Mutational analysis of a minibinder designed against PilT

The target is the twitching motility protein PilT from a Prolixibacteraceae bacterium, and the sequence used may represent a single domain. All structures and binding outcomes described here are computed rather than measured.

Target sequence: MRRFIDANILFATLNKEYPLFTWSSRLLSLQGKHNIELFISPLCLAIAFYFSSKKSGEKRQEKKIEMLRQHIRITTIDQNITDQAIQNKLIHDFENGLEYYSAIQNKCNCIITENQKDFYFIEIEAIGCEAYIMQLQLR

Starting binder, 79 residues: SRERFQELFQELLQRVKANRPHLEAALEVLNVAAEFAARGDEAGMEATVALLESWVERLRRDPNSITAEEMERQVRELE

Predicted starting complex, target first:
Amino acid sequence: MRRFIDANILFATLNKEYPLFTWSSRLLSLQGKHNIELFISPLCLAIAFYFSSKKSGEKRQEKKIEMLRQHIRITTIDQNITDQAIQNKLIHDFENGLEYYSAIQNKCNCIITENQKDFYFIEIEAIGCEAYIMQLQLR
Amino acid sequence: SRERFQELFQELLQRVKANRPHLEAALEVLNVAAEFAARGDEAGMEATVALLESWVERLRRDPNSITAEEMERQVRELE
């Protein structure tokens, strides 16, 4: 099961921001378990790292990133993805289009985000982090 | 703040998305930024943000003030 996560999930994990951290830390621990693979875009990674580096010290930031890289796969953004995002006229935020099409290229069937309304244009599920974890526990 | 990198890159993309060579250079800087982030390289990330600020500032004044070749060269200098 291939799941795309947004920058806010990564950021909450890096900075232990509650209440989301309770669920984001559990989500990241599932990488490679129960046939779950977690993906993030290079854009989301850069956003989360830049903001996190401004809040904390250099050495702690490097260790956090190293640990997260063990739990996440990074997608690519290429011309095919940008062309698809440009061609979809429903998209008002080009960045979200790039994220969506990078998830599609990696065959993700779900985007895990706290901002489901921002992904009004997608054809796969958008679900919050807590809701996703609760669904897994009901199995 | 976390919004600064995102705001700069979003504006860059909007200004260059119709110009394929410039868009390709913008995607190259994104991949470099992601590599700096993946390695925890704060100095490289700060240099990338400064480059984005410079590009956006120039493009705001004149869309023809920078060539894609100049953008590509400046990205290589980050590496």
């Amino acid at each position: 099961m291939r799941r795309f996560i947004d920058a806010n999930i990564l950021f909450a994990t890096l900075n232990k921001e509650y209440p989301l951290f309770t669920w984001s830390s559990r989500l990241l621990s599932l990488q490679g378990k129960h046939n779950i693979e977690l993906f993030i875009s290079p854009l989301c990674l850069a956003i989360a790292f830049y903001f996190s580096s401004k809040k904390s010290g250099e050495k702690r930031q490097e260790k956090k990133i190293e640990m997260l890289r063990q739990h996440i796969r990074i997608t690519t953004i290429d011309q095919n993805i940008t062309d698809q995002a440009i061609q979809n006229k429903l998209i008002h935020d080009f960045e979200n289009g790039l994220e969506y099409y990078s998830a599609i290229q990696n065959k993700c069937n779900c985007i895990i985000t706290e901002n489901q309304k921002d992904f009004y244009f997608i054809e796969i599920e958008a679900i919050g982090c807590e809701a996703y974890i609760m669904q897994l526990q009901l199995r | 703040s976390r919004e600064r990198f995102q705001e700069l890159f979003q504006e860059l993309l909007q200004r260059v998305k119709a110009n394929r060579p410039h868009l390709e250079a913008a995607l190259e800087v994104l991949n470099v930024a992601a590599e700096f982030a993946a390695r925890g390289d704060e100095a490289g990330m700060e240099a990338t943000v400064a480059l984005l600020e410079s590009w956006v500032e120039r493009l705001r004044r004149d869309p023809n003030s920078i060539t894609a070749e100049e953008m590509e060269r400046q990205v290589r200098e980050l590496e």

The site is mostly helical. It includes a largely hydrophobic stretch from target Pro42 to Lys54, a region from Ile77 to Asp83, and a patch around Phe94 and Glu95. Helices 1, 2 and 3 of the starting binder all contact the site. Each step mutates the best design so far and is compared with it.

Step 1. The predicted effect of p.Leu13Asn + p.Ala33Pro + p.Gly40Ala is to reduce target engagement, and the starting design is retained. Binder Leu13, in helix 1, rests against target Phe94, while Ala33 in helix 2 and Gly40 in a loop only graze the target. The variant cannot be placed reliably, so its contacts are unknown. A polar amide beside an aromatic ring and a proline within a helix are both plausible liabilities, but their effects cannot be separated.

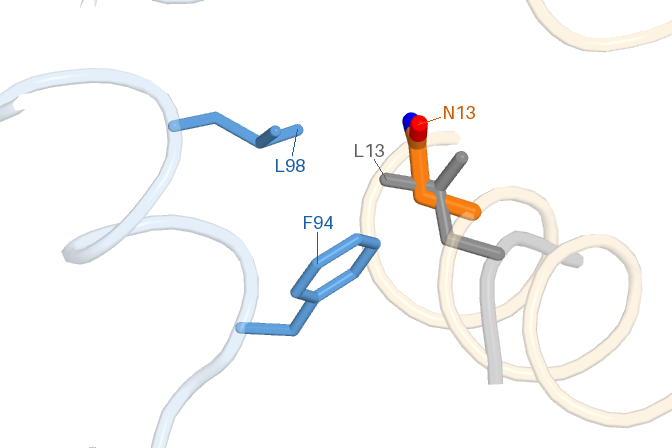
Binder p.Leu13Asn, laid onto the earlier pose near target Phe94 and Leu98, with the old side chain gray, the new one orange and target residues blue. Each close-up shows one of several predicted models, with close polar atoms joined by dashes; the text follows the consensus of the predictions, so the two can differ.

Step 2. For p.Gln14Glu, the computed verdict is neutral, and the mutation is not kept. Both side chains at this helix 1 position only brush target Phe94. The added negative charge probably lies too far toward the edge of the interface to matter.

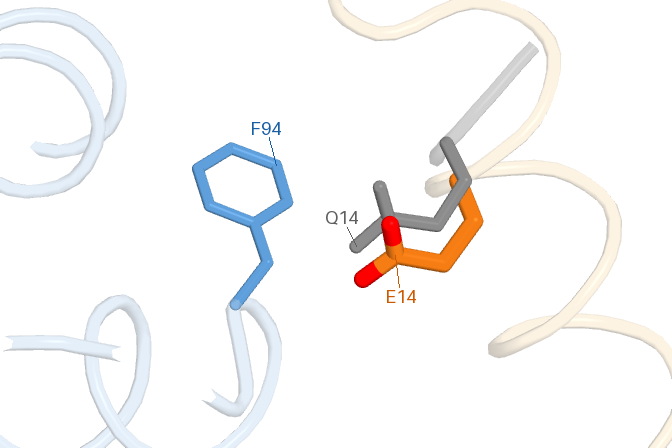
Binder p.Gln14Glu beside target Phe94.

Step 3. The predicted binding call for p.Arg4Phe is no change, and the mutation is set aside. Like the arginine, the new ring in helix 1 makes only marginal contact with target Tyr50, so no substantial aromatic packing develops. Elsewhere, binder Arg2 gains a salt bridge to target Glu17, while binder Leu30 and Glu42 lose contact with target Ile77 and Glu58, respectively.

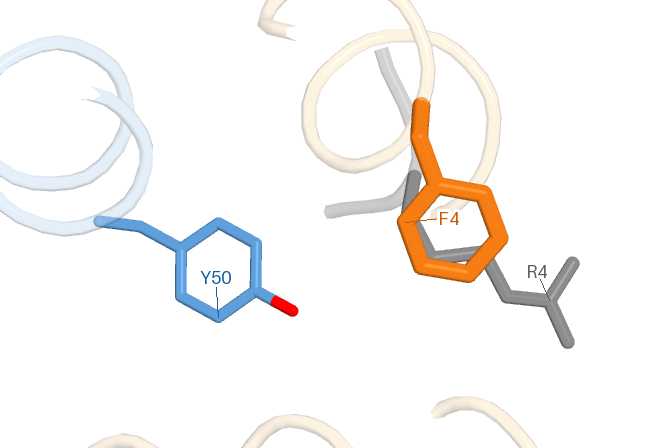
Binder p.Arg4Phe beside target Tyr50.

Step 4. With p.Ser1Val + p.Arg2Ala + p.Phe9Met, modelled engagement is comparable to that of the best design so far, which stays unchanged. In the N-terminal loop, Val1 meets target Lys54, where serine only skimmed target Phe51. Ala2 still lies against Phe51 but lacks the arginine's hydrogen bond to target Asn8. In helix 1, Met9 takes over the contact of Phe9 with target Leu43, suggesting that a flexible hydrophobic side chain can substitute for the ring.

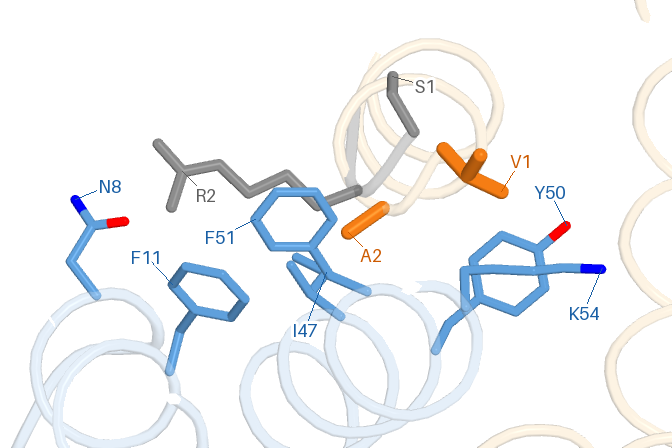
Binder p.Ser1Val + p.Arg2Ala near target Asn8, Phe51 and Lys54.

Step 5. The computed verdict on p.Leu13Glu + p.Arg20Leu + p.Asp41Ser is a loss, and the set is discarded. No dependable pose emerges. Glu13 would put a charge where leucine covers target Phe94, close to the acidic target Glu95. Leu20, in helix 2, cannot preserve the arginine's salt bridge to target Asp83. Either change could be costly, whereas the binder's loop residue Asp41 has only a glancing contact with target Phe49 to lose.

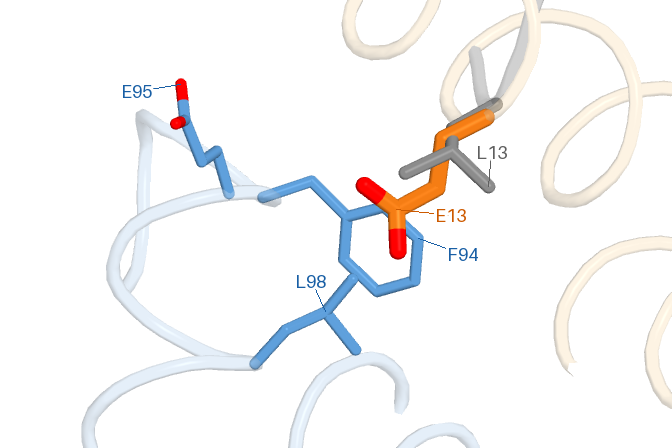
Binder p.Leu13Glu, overlaid on the earlier pose near target Phe94, Glu95 and Leu98.

Step 6. The binding call for p.Leu30Val is a predicted tie, and leucine is retained. This helix 2 leucine sits against target Pro42, Leu43 and Ile77. Valine is also hydrophobic but has less reach. Because the variant's pose is uncertain, the tie does not establish that these contacts survive.

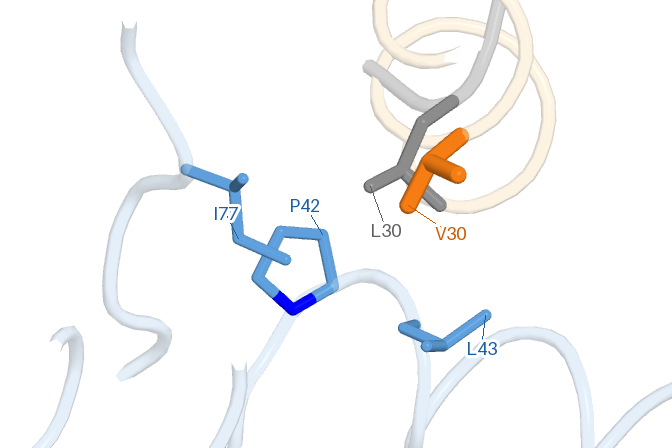
Binder p.Leu30Val with target Pro42, Leu43 and Ile77.

Step 7. Introducing p.Gln10Asp + p.Leu27Glu + p.Ala38Gly lowers predicted engagement, and none is carried forward. Binder Gln10, in helix 1, hydrogen-bonds to target Glu95, while Leu27 and Ala38 in helix 2 contact target Thr82 and Arg69, respectively. The variant has no reliable placement. Its new carboxylates might be repelled by target Glu95 and Asp78, and glycine may loosen the helix, but no single cause is isolated.

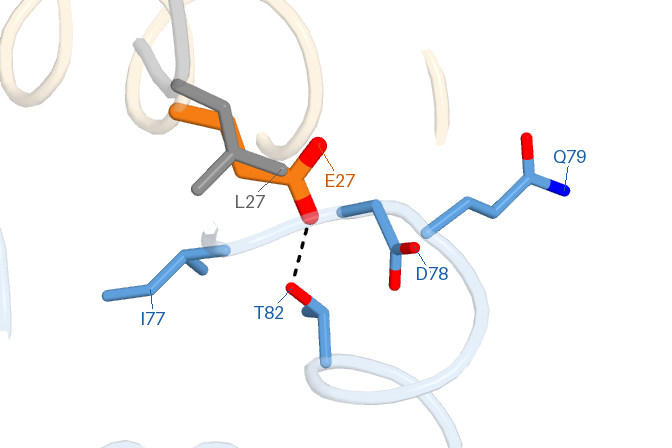
Binder p.Leu27Glu near target Ile77, Asp78, Gln79 and Thr82.

Step 8. For p.Ala38Ser, the modelled verdict is neutral, so alanine stays. Serine preserves the contact with target Arg69 and adds a hydrogen bond to it involving the backbone, while binder Glu42 loses contact with target Glu58. A small polar residue appears to fit here without offering an advantage.

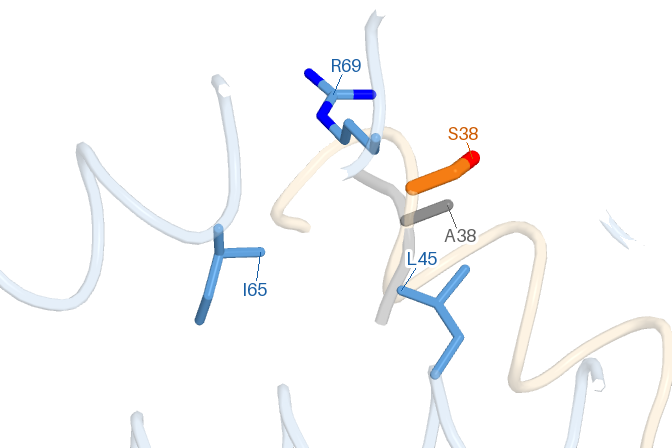
Binder p.Ala38Ser with target Leu45, Ile65 and Arg69.

Step 9. The predicted call for p.Glu42Val is no change in binding, and it is not adopted. Binder Glu42, in helix 3, contacts target Ser53 and lies close to the like-charged target Glu58. Valine removes that pairing and rests on target Phe49 and Ser53, while binder Leu27 gains contact with target Asp78. The apparent repulsion may therefore cost little.

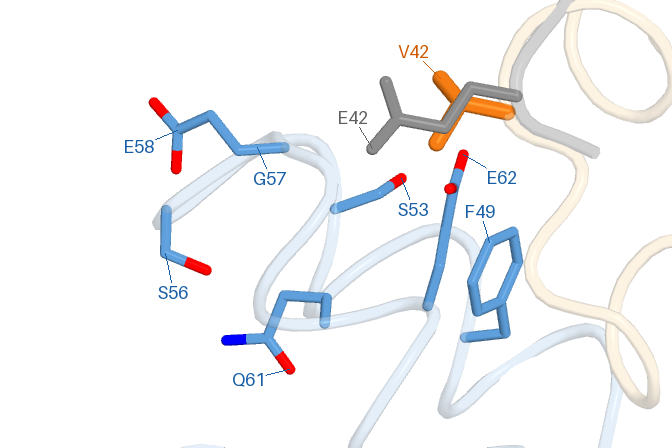
Binder p.Glu42Val near target Phe49, Ser53 and Glu58.

Step 10. The modelled effect of p.Leu27Val leaves engagement about level, and the mutation is dropped. The shorter side chain exchanges target Thr82 for Ile77. Binder Leu23 now reaches target Ile86 and binder Asn31 hydrogen-bonds to the backbone of target Ile77, while binder Glu42 leaves target Ser53. This part of helix 2 seems able to accommodate either aliphatic residue.

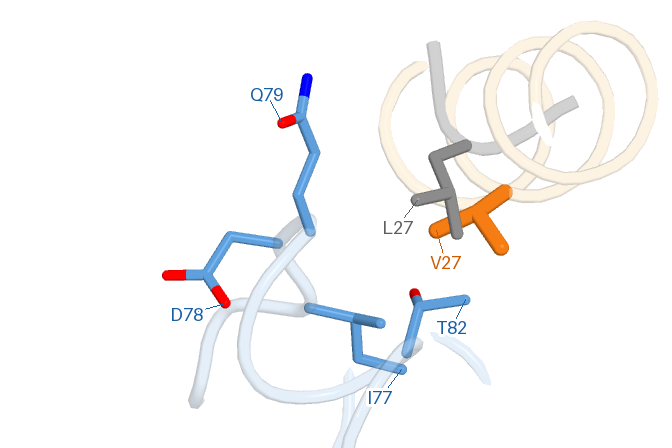
Binder p.Leu27Val near target Ile77 and Thr82.

Step 11. For p.Leu23Val + p.Ala33Val + p.Ala37Arg, the computed verdict is a loss, and the best design so far stands. All lie in helix 2, where Leu23 contacts target Thr82, Ala33 grazes target Ala46, and Ala37 fits against target Leu45 and Phe49. The variant's position on the target is unresolved. Larger side chains at binder positions 33 and 37 may crowd a close approach, although shortening Leu23 could also contribute.

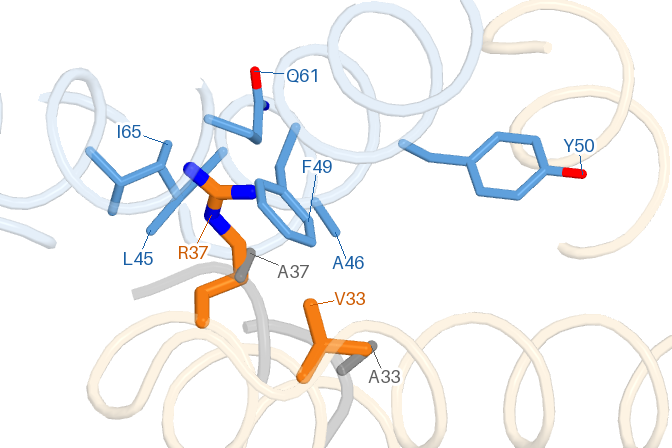
Binder p.Ala33Val + p.Ala37Arg, superimposed on the earlier pose near target Leu45, Ala46 and Phe49.

Step 12. The binding call for p.Ala38Gln is no predicted change, and it is not kept. Glutamine places a longer polar side chain where alanine meets target Arg69. The modelled pose is too uncertain to show what it contacts, but as with serine, no benefit appears.

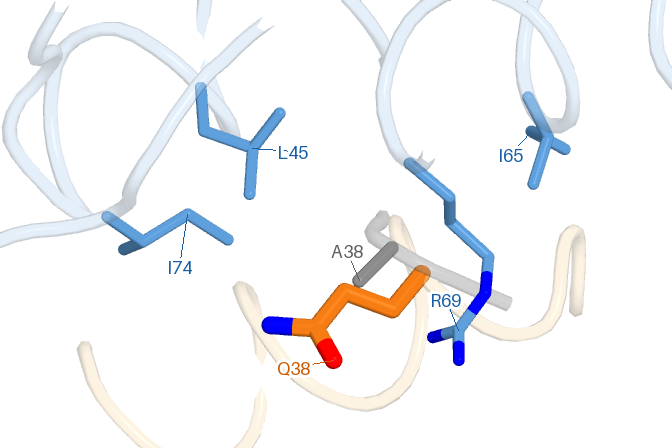
Binder p.Ala38Gln near target Leu45, Ile65, Arg69 and Ile74.

Step 13. With p.Glu42His, predicted engagement is comparable, and glutamate is retained. Histidine keeps the contacts with target Ser53 and Glu58, extends to target Phe49 and Gln61, and hydrogen-bonds to the Glu58 backbone. Acidic, aliphatic and aromatic residues thus fare alike at binder position 42, suggesting that extra contacts here add little.

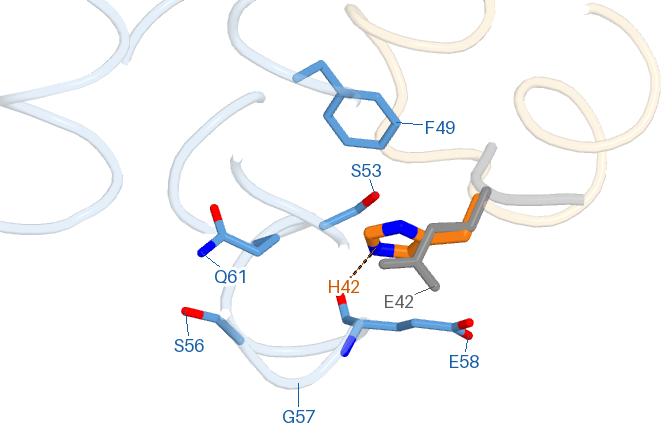
Binder p.Glu42His with target Phe49, Ser53, Glu58 and Gln61.

Step 14. For p.Glu3Asn, the computed verdict is a large gain, and this variant becomes the best design so far. Binder Glu3, in the N-terminal loop, has no persistent target contact. Asn3 hydrogen-bonds to the backbone of target Ile47 and lies against target Tyr50. An amide can donate a hydrogen bond to a backbone carbonyl, which a charged carboxylate cannot, and it is easier to accommodate beside a hydrophobic surface. Both properties may contribute. Binder Leu27 also gains contact with target Asp78, and the predicted improvement comes even though binder Arg2 releases target Asn8 and Phe51.

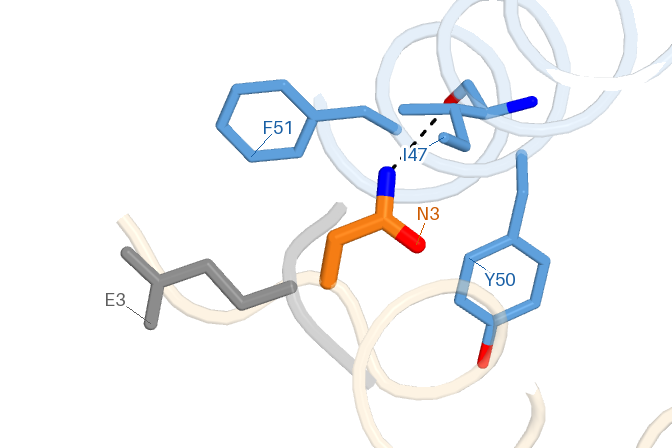
Binder p.Glu3Asn with target Ile47, Tyr50 and Phe51.

Step 15. The predicted binding call for p.Phe5Leu + p.Gln10Arg + p.Leu13Phe is a gain, and these helix 1 mutations are carried forward with Asn3. Leu5 keeps the contacts with target Ala46 and Tyr50 but gives up Ile47. Gln10 only brushes target Asp93 and Glu95 in the preceding design, whereas Arg10 forms salt bridges with them. Phe13 maintains the contact with target Phe94 and extends to Leu98. Binder Glu24 and Leu27 also settle against target Gln79, while binder Arg4 loses contact with target Tyr50. Complementary charge and broader hydrophobic coverage are plausible explanations, but no mutation can be credited individually.

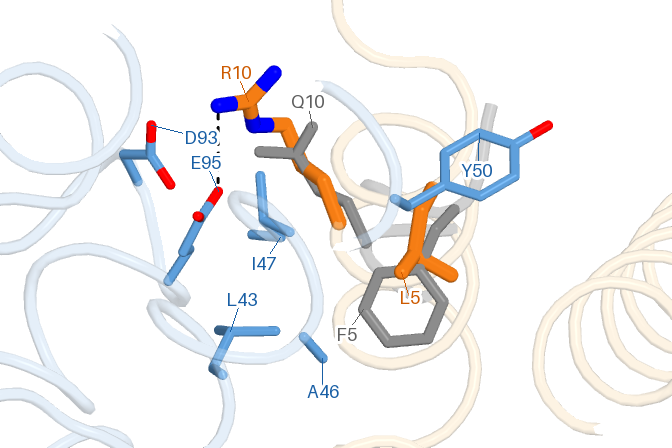
Binder p.Phe5Leu + p.Gln10Arg near target Ala46, Ile47, Tyr50, Asp93 and Glu95.

Step 16. The effect of p.Glu24Thr + p.Ala34Val + p.Glu46Trp is a large reduction in predicted engagement, and the set is discarded. In helix 2, Thr24 loses the glutamate's hydrogen bond and packing with target Gln79, while Val34 contacts target Pro42 as alanine does. In helix 3, Trp46 lies against target Tyr50 and Lys54 but forfeits the salt bridge to that lysine. Binder Leu27 and Leu30 also lose contact with target Gln79 and Ile77, respectively. The missing polar interactions, or crowding by valine, may outweigh the new packing, including that of binder Asn3 and Arg4 on target Tyr50.

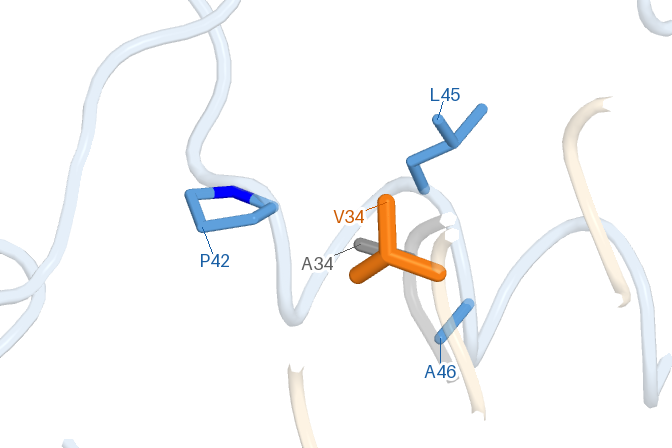
Binder p.Ala34Val with target Pro42, Leu45 and Ala46.

The best design overall is that of step 15, carrying p.Glu3Asn + p.Phe5Leu + p.Gln10Arg + p.Leu13Phe. It is predicted to bind far better than the starting design, and its interface is modelled with confidence.

Final sequence: SRNRLQELFRELFQRVKANRPHLEAALEVLNVAAEFAARGDEAGMEATVALLESWVERLRRDPNSITAEEMERQVRELE

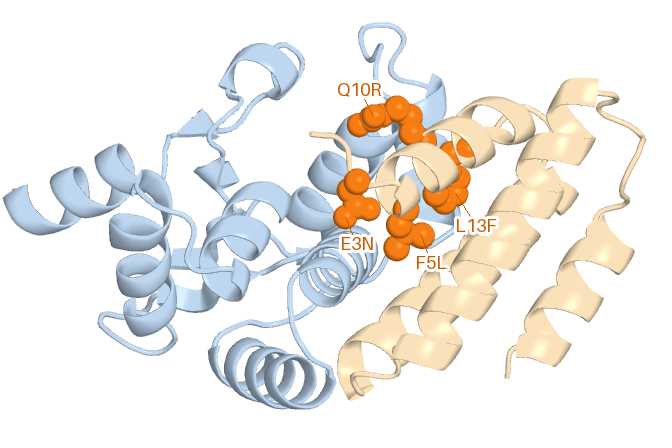
The final complex, with the target pale blue, the binder pale orange and side chains that differ from the start shown as orange spheres.

For this target, the predictions most clearly favor asparagine at binder position 3, hydrogen-bonded to the backbone of target Ile47. As a group, they also favor leucine at 5 against target Ala46 and Tyr50, arginine at 10 facing target Asp93 and Glu95, and phenylalanine at 13 over target Phe94 and Leu98.

The rest of the modelled interface uses hydrophobic side chains at binder positions 9, 23, 27, 30, 45 and 49, with small ones at 34 and 37. Around these, binder Gln6, Arg20, Glu24 and Glu46 pair with target Glu95, Asp83, Gln79 and Lys54, respectively. The single substitutions tried at binder positions 4, 14, 38 and 42 offer no predicted advantage.

The predictions disfavor designs with polar or acidic residues at binder position 13, acids at 10 and 27, proline or added bulk at 33, 34 and 37, or loss of the polar pairings at 20, 24 and 46. These cautions all come from combined mutations, so each remains an inference.